# Designing a minibinder for a PNK FHA domain

The target is a PNK FHA domain-containing protein from Euteleostomi.

Target sequence: MPGFELEQVDGVGGSGSPIHLPDGETVLGRGPFLGVNDKRVSRNHSILENHNGQLRLKPTHLNPCFIQTNIVASPQPLEKDQWHCLKEGDIFSLMPGKYVYRVRLKEEDQTLR

Starting binder: QELIKIEAEDPDGIFVIYFYLDKDTKKVKAFIFVDSYDESDYDRAIRYKKKLKKEFKDKGFKAKIIVFLAFD

Structure prediction before any mutation:
């Protein structure tokens, strides 16, 4: 079964360890899962839903999440409480230019973990 | 068209401003982040937003400026 990972792409450590996304809903935000300590990112900032090989993001906080078409494009805020579909190579962030993640689709058996 | 990201730190160390400029469409997008819950810092960020919007308008640009707050 294919799986999803997040690759952080906004900093000097952007090629670090990928973040595996479990099946079902994952709350994204400040905390240990992403290693985010910034107070401008809520502990309940958004929800990722990984279901049947499909990934979607729902911002859940007054401070929005963002999408951008490529790493140099201006980020666009997503509407709170609306689902946005994500596919391989899509880029989203928890702040403009910070905590920026690229979606990676991985074959679960091929990743050996 | 050309996108120029310009980062400016808070002159008083209270908030950070990010800019994305598109010279072809005469649009600018800016994000102001407030690192404090202090009402005076928020009011100053709002005044910066108004000042920047006017300065870009005077140069023929339409600016969309969003102020973000720190929570918890």
């Amino acid at each position: 079964m294919p799986g999803f990972e997040l690759e952080q792409v906004d900093g000097v450590g952007g090629s670090g360890s990928p973040i595996h996304l479990p099946d079902g809903e994952t709350v994204l935000g400040r905390g240990p899962f992403l290693g985010v300590n910034d107070k401008r990112v809520s502990r309940n900032h958004s929800i990722l839903e990984n279901h049947n090989g499909q990934l979607r993001l729902k911002p859940t906080h007054l401070n929005p999440c963002f999408i951008q078409t490529n790493i140099v494009a201006s980020p666009q805020p997503l509407e709170k409480d609306q689902w946005h579909c994500l596919k391989e190579g899509d880029i989203f962030s928890l702040m403009p230019g910070k905590y920026v993640y690229r979606v990676r689709l991985k074959e679960e058996d091929q990743t050996l973990r | 068209q050309e996108l120029i990201k310009i980062e400016a730190e808070d002159p008083d160390g209270i908030f950070v401003i990010y800019f994305y400029l598109d010279k072809d469409t005469k649009k600018v997008k800016a994000f102001i982040f407030v690192d404090s819950y202090d009402e005076s810092d928020y009011d100053r960020a709002i005044r910066y937003k108004k000042k920047l919007k006017k300065e870009f308008k005077d140069k023929g640009f339409k600016a969309k400026i969003i102020v973000f707050l720190a929570f918890d």

Every structure and binding effect here is a computational prediction, with no experimental measurement behind it.

## The binder's strands and C-terminal loop

Trial 1 applies Phe33Tyr+Asp35Tyr+Leu69Tyr to strand 3 and the loops of the starting binder, whose placement is too uncertain to assign contacts. Predicted binding is reduced. The variant has no reliable pose either, so the cause is unclear.

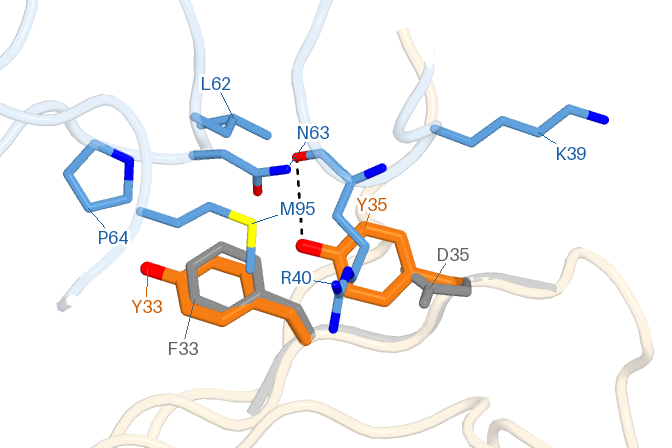
Phe33Tyr+Asp35Tyr near target Lys39, Arg40 and Met95, with the old binder laid onto the new pose (old side chains gray, new ones orange, target residues blue). Dashes in these pictures mark polar contacts in a single prediction; the text follows the consensus of the predictions, so the two can differ.

Trial 2 tests Asp35Asn+Ile66Val+Asp72Phe on the starting design, removing acidic loop residues and shortening a side chain in strand 4. Predicted affinity decreases, and the placement remains uncertain.

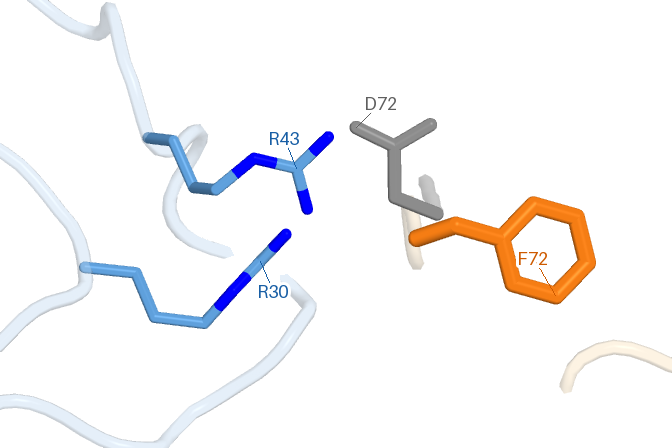
Asp72Phe beside target Arg30 and Arg43.

Trial 3, Leu69His+Phe71His+Asp72Asn, replaces hydrophobic and acidic groups in the C-terminal loop with polar ones. Predicted binding is again reduced, without a dependable pose to interpret.

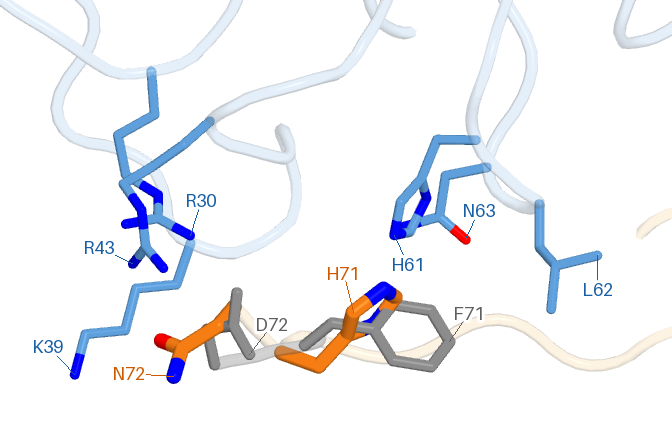
Phe71His+Asp72Asn near target Arg30, Lys39, His61 and Leu62.

Trial 4 trades a ring in strand 4 for a flexible chain with Phe68Met. Predicted affinity decreases and no clear binding mode emerges. The starting design remains the incumbent, meaning the best so far.

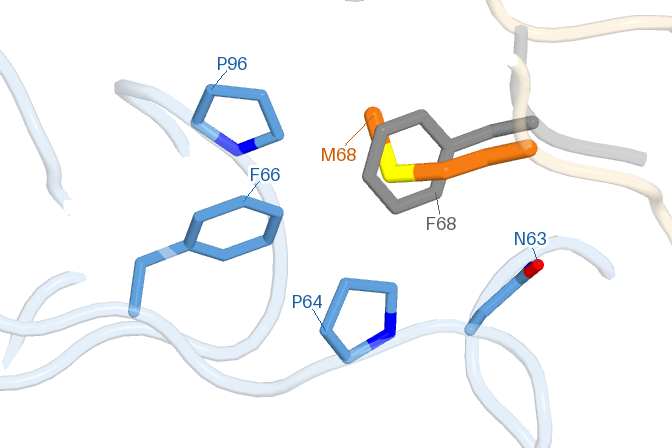
Phe68Met near target Asn63, Pro64, Phe66 and Pro96.

Trial 5 makes Leu21Ile+Lys29Asn+Phe68Leu, in strands 2, 3 and 4 respectively. Predicted binding is improved, and this becomes the incumbent.

There is now a credible pose. Binder Asn29 hydrogen-bonds to target Ser74 and Gln76, binder Leu68 rests against target Asn63 and Pro96, and binder Ile21 makes no consistent contact. The short amide plausibly suits its polar neighbors, and leucine's shape may suit the proline surface, but no substitution can be credited individually.

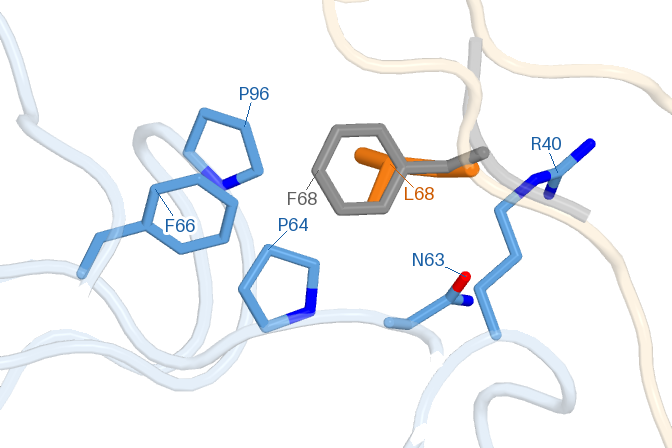
Phe68Leu among target Arg40, Asn63, Phe66 and Pro96.

## Strand 3 and its neighbors

Trial 6 is Leu3Val+Phe31Gln+Leu69Val. In the incumbent, Leu3 touches target Ala73 and Ser74, Phe31 lies against target Phe66, Pro75 and Pro96, and the Leu69 backbone hydrogen-bonds to target Asn63. Predicted affinity decreases sharply, and the binder can no longer be placed reliably. Losing the ring from that hydrophobic patch is a likely contributor, though the valines may also matter.

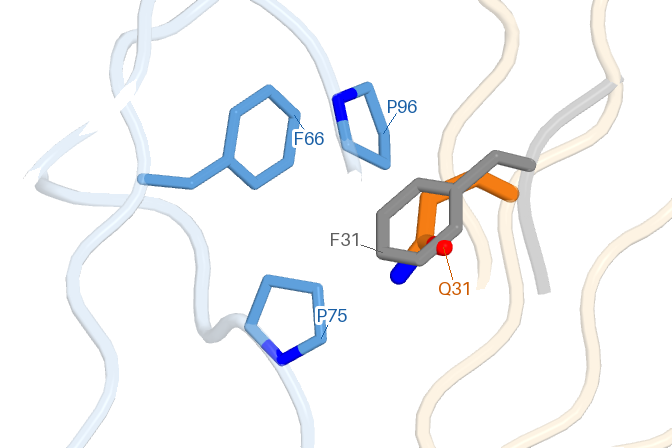
Phe31Gln facing target Phe66, Pro75 and Pro96.

Trial 7 makes Phe33Leu, where the binder's ring contacts target Arg40, Met95 and Pro96. Predicted affinity increases, and the substitution is carried forward.

Leucine keeps the contacts with target Arg40 and Met95. Binder Tyr37 and Ala70 now reach target Lys39, and the binder's Phe71 backbone hydrogen-bonds to target Arg30, although binder Ile66 leaves target Pro64. Leucine's shape may let the nearby loops settle closer to the target.

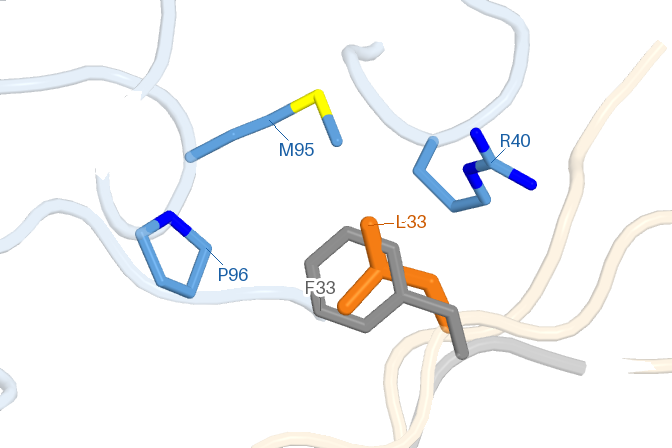
Phe33Leu beside target Arg40, Met95 and Pro96.

Trial 8 combines Leu3Ile+Tyr42Lys+Leu69Tyr. On the binder, Leu3 touches target Ala73 and Ser74, Tyr42 in helix 1 has no stable target partner, and Leu69 bonds through its backbone to target Asn63. Predicted binding is improved, so all three enter the incumbent.

Ile3 only grazes target Val72 and Ser74, Lys42 still lacks a partner, and Tyr69 keeps the backbone bond. These contacts do not explain the gain.

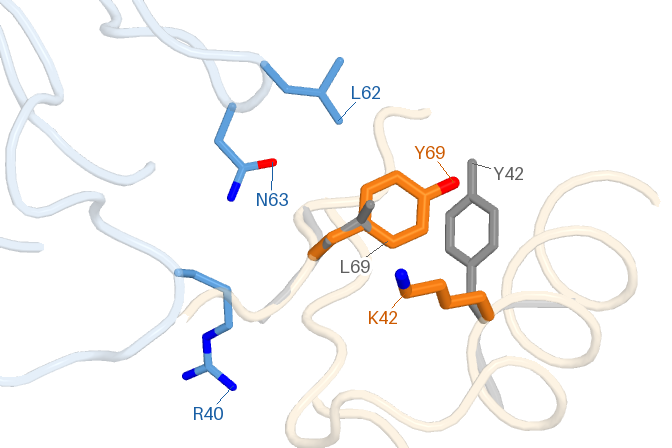
Leu69Tyr+Tyr42Lys, shown with target Arg40, Leu62 and Asn63.

Trial 9 restores the original ring with Leu33Phe, where leucine touches target Arg40 and Met95. Predicted binding is greatly reduced. The ring regains target Pro96, but binder Val34 loses its backbone hydrogen bond to target Arg40, and binder Tyr37 leaves target Lys39. Together with trial 7, this suggests that extra bulk here displaces neighboring interactions.

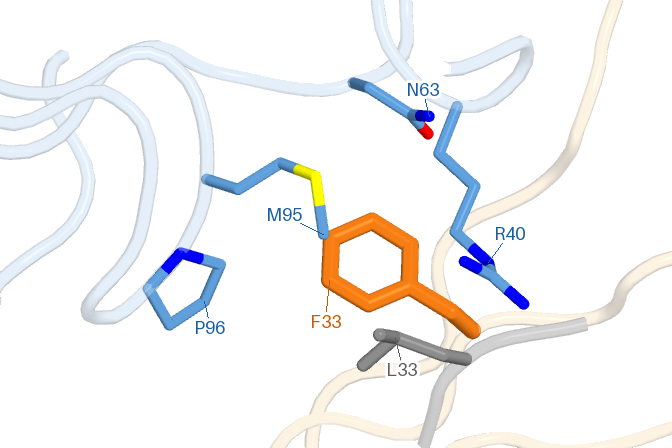
Leu33Phe near target Arg40, Met95 and Pro96.

Trial 10 tries Leu33Phe+Asp35Asn+Tyr69Phe. Besides the same leucine, this replaces binder Asp35, which forms a salt bridge with target Arg40, and binder Tyr69, whose backbone bonds to target Asn63. There is a large decrease in predicted affinity.

Phe69 keeps the backbone bond, while Asn35 offers target Arg40 a hydrogen bond without the charge pairing. Binder Phe33 again reaches target Pro96, and binder Val34 again loses its bond. Given trial 9, the ring alone could explain the result.

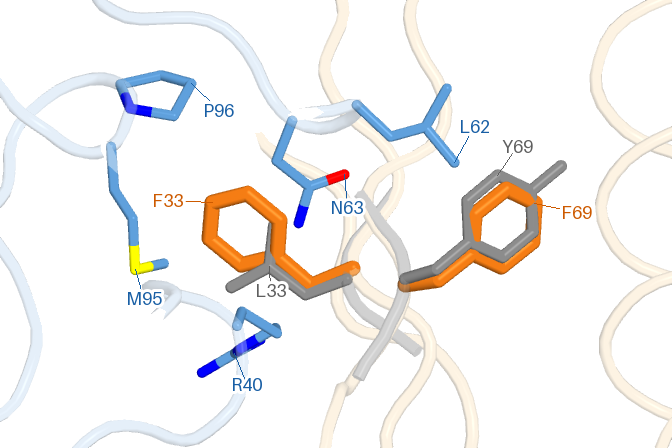
Leu33Phe+Tyr69Phe with target Arg40, Leu62, Asn63 and Met95.

## Around target Pro96 and Arg40

Trial 11, Tyr20Phe, removes the hydroxyl from a strand 2 residue lying against target Ser74 and Pro75. Predicted binding is essentially unchanged, and the incumbent keeps tyrosine.

Phe20 holds those contacts and adds target Pro96. Binder Ile3 gains target Ala73, and binder Asn29 hydrogen-bonds to target Gln76 and the Pro75 backbone, but binder Tyr37 loses target Lys39. The hydroxyl appears dispensable.

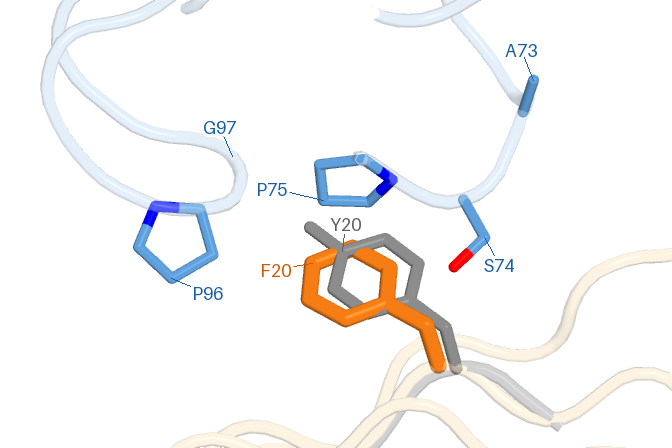
Tyr20Phe beside target Ser74, Pro75 and Pro96.

Trial 12 tests Leu68Ile, where leucine meets target Asn63 and Pro96. Predicted affinity decreases. Isoleucine adds target Arg40 and Phe66, while binder Asn29, Leu33 and Phe71 gain packing against target Ser74, Pro96 and Asn63, respectively. However, target Arg40 loses its bond to the binder's Val34 backbone and its salt bridge with binder Asp35. Branching nearer the backbone may shift the fit, trading valuable polar interactions for less useful packing.

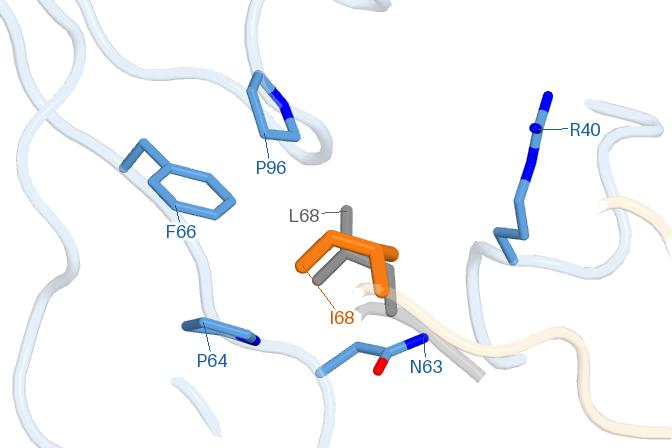
Leu68Ile among target Arg40, Asn63, Phe66 and Pro96.

Trial 13, Asp35Val, changes only the loop residue that pairs with target Arg40. Predicted binding is reduced. Valine just brushes the arginine, and although binder Asn29 and Leu68 gain packing against target Ser74 and Phe66, respectively, this apparently cannot replace the salt bridge.

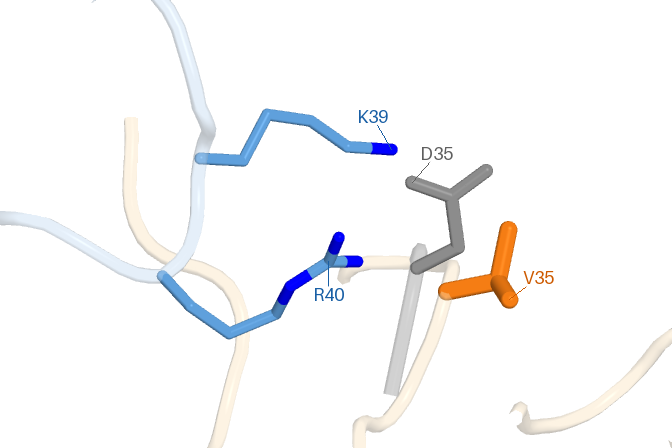
Asp35Val next to target Lys39 and Arg40.

## The sheet face and the loop along target Lys39

Trial 14 makes Leu33Gln+Ile66Val+Tyr69Trp. In the incumbent, Leu33 touches target Arg40 and Met95, Ile66 touches target Pro77, and the Tyr69 backbone bonds to target Asn63. The combination decreases predicted affinity.

Those contacts survive, with Val66 adding target Pro64 and Trp69 adding target Leu62, but binder Tyr37 leaves target Lys39. A polar glutamine against methionine may be unfavorable, though its effect is not isolated.

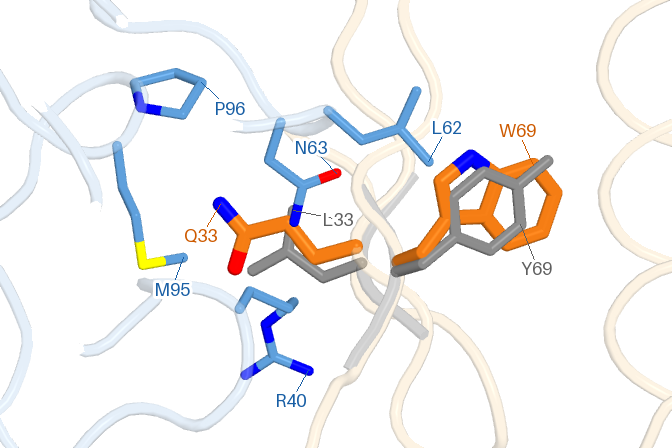
Tyr69Trp+Leu33Gln near target Arg40, Leu62, Asn63 and Met95.

Trial 15 is Phe31Gly+Tyr69Phe+Phe71Gln. Binder Phe31 covers target Phe66, Pro75 and Pro96, and binder Tyr69 bonds to target Asn63. Binder Phe71 lays its ring against target His61 and Leu62, while its backbone hydrogen-bonds to target Arg30 and the Lys39 backbone.

Predicted binding is greatly reduced, and no trustworthy pose remains. Removing rings from separate parts of the interface probably sacrifices too much hydrophobic packing.

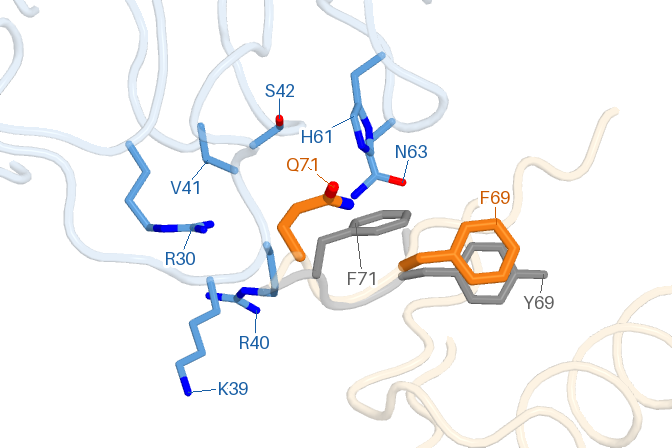
Phe71Gln+Tyr69Phe with target Arg30, Lys39, His61 and Asn63.

Trial 16, Phe31Ile, changes only the residue covering target Phe66, Pro75 and Pro96. Predicted affinity decreases steeply. Isoleucine retains just Pro96, and although binder Leu68 picks up target Phe66, binder Asp35 loses its salt bridge. Hydrophobicity alone seems insufficient: a broad aromatic face can span proline and phenylalanine rings in a way that a short branched chain cannot.

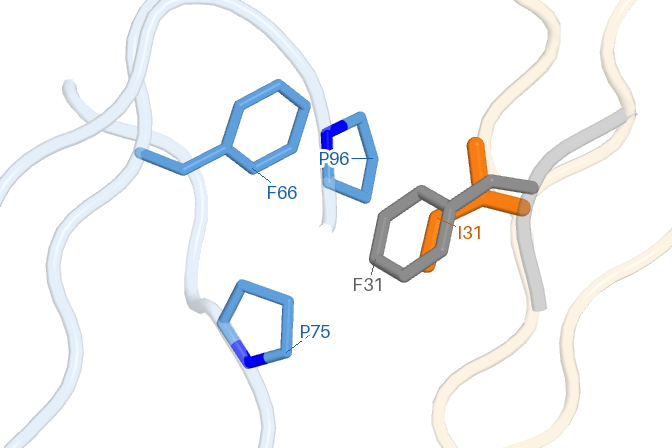
Phe31Ile facing target Phe66, Pro75 and Pro96.

Trial 17 combines Leu33Ile+Ala70Ser+Phe71Met. The binder's leucine touches target Arg40 and Met95, its alanine target Lys39, and its phenylalanine ring target His61 and Leu62. Predicted binding is strongly reduced.

Ile33 loses target Met95, and Ser70 only skims target Lys39 and Arg40. Met71 preserves the ring's contacts and the backbone bond to target Lys39, but loses the bond to target Arg30. Binder Val34 and Tyr37 lose their partners, while binder Leu68 gains target Phe66. Those losses echo trial 9 and suggest a shape mismatch at position 33, but any of the substitutions could contribute.

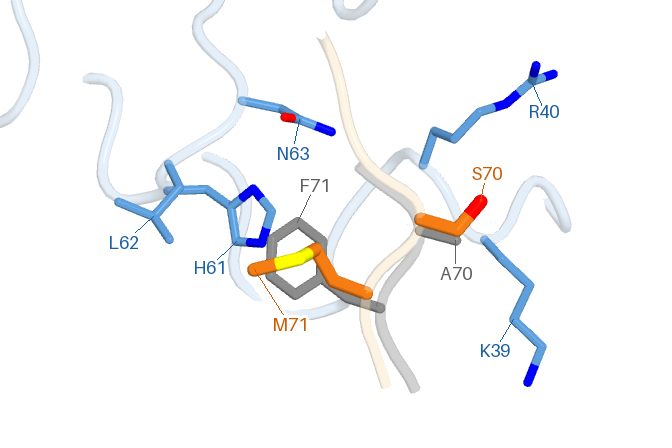
Phe71Met+Ala70Ser beside target Lys39, Arg40, His61 and Leu62.

Trial 18, Ala70Glu, puts an acid where the binder's methyl group meets target Lys39. Predicted affinity decreases. Glutamate lies against target Lys39 and Arg40 without forming a salt bridge, and binder Asp35 loses its own, although binder Lys64 gains a hydrogen bond to target Gln76. The longer side chain may disturb the existing charge pair.

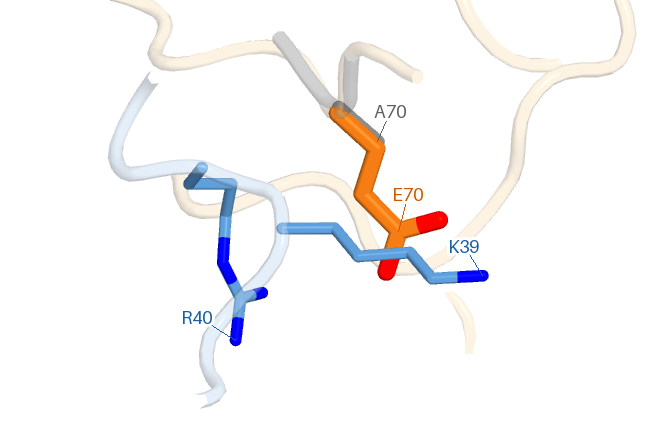
Ala70Glu next to target Lys39 and Arg40.

## The whole interface

The best design is the incumbent from trial 8, carrying Leu3Ile+Leu21Ile+Lys29Asn+Phe33Leu+Tyr42Lys+Phe68Leu+Leu69Tyr. Its predicted binding is greatly improved over the start, and its interface is modelled with confidence.

Final binder: QEIIKIEAEDPDGIFVIYFYIDKDTKKVNAFILVDSYDESDKDRAIRYKKKLKKEFKDKGFKAKIIVLYAFD

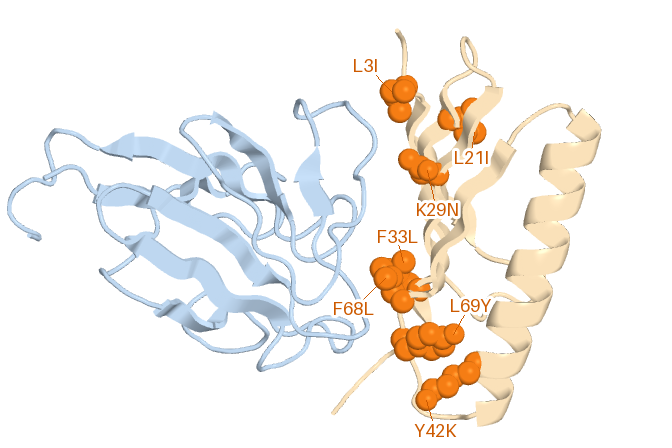
The final complex, with the target pale blue, the binder pale orange and side chains that differ from the start as orange spheres.

The predictions favor a hydrophobic sheet face with closely matched shapes. Binder position 31 wants an aromatic ring over target Phe66, Pro75 and Pro96. Leucine is preferred at 33, against target Arg40 and Met95, and at 68, against target Asn63 and Pro96. Tyrosine or phenylalanine serves at 20, with binder Tyr18, Ile66 and the hydrogen-bonding Asn29 completing this face.

In the binder's loops, the predictions favor aspartate at 35 for target Arg40, a small alanine at 70 joining Tyr37 against target Lys39, and phenylalanine at 71 against target His61 and Leu62, although 71 is only varied in combinations. The backbones of binder Val34 and Tyr69 bond to target Arg40 and Asn63, respectively, and those of binder Phe71 and Asp72 to target Arg30.

The predictions disfavor removing the ring at 31, or placing phenylalanine at 33, valine at 35, isoleucine at 68 or glutamate at 70. Added packing repeatedly fails to improve predicted binding when the polar interactions with target Arg40 are lost.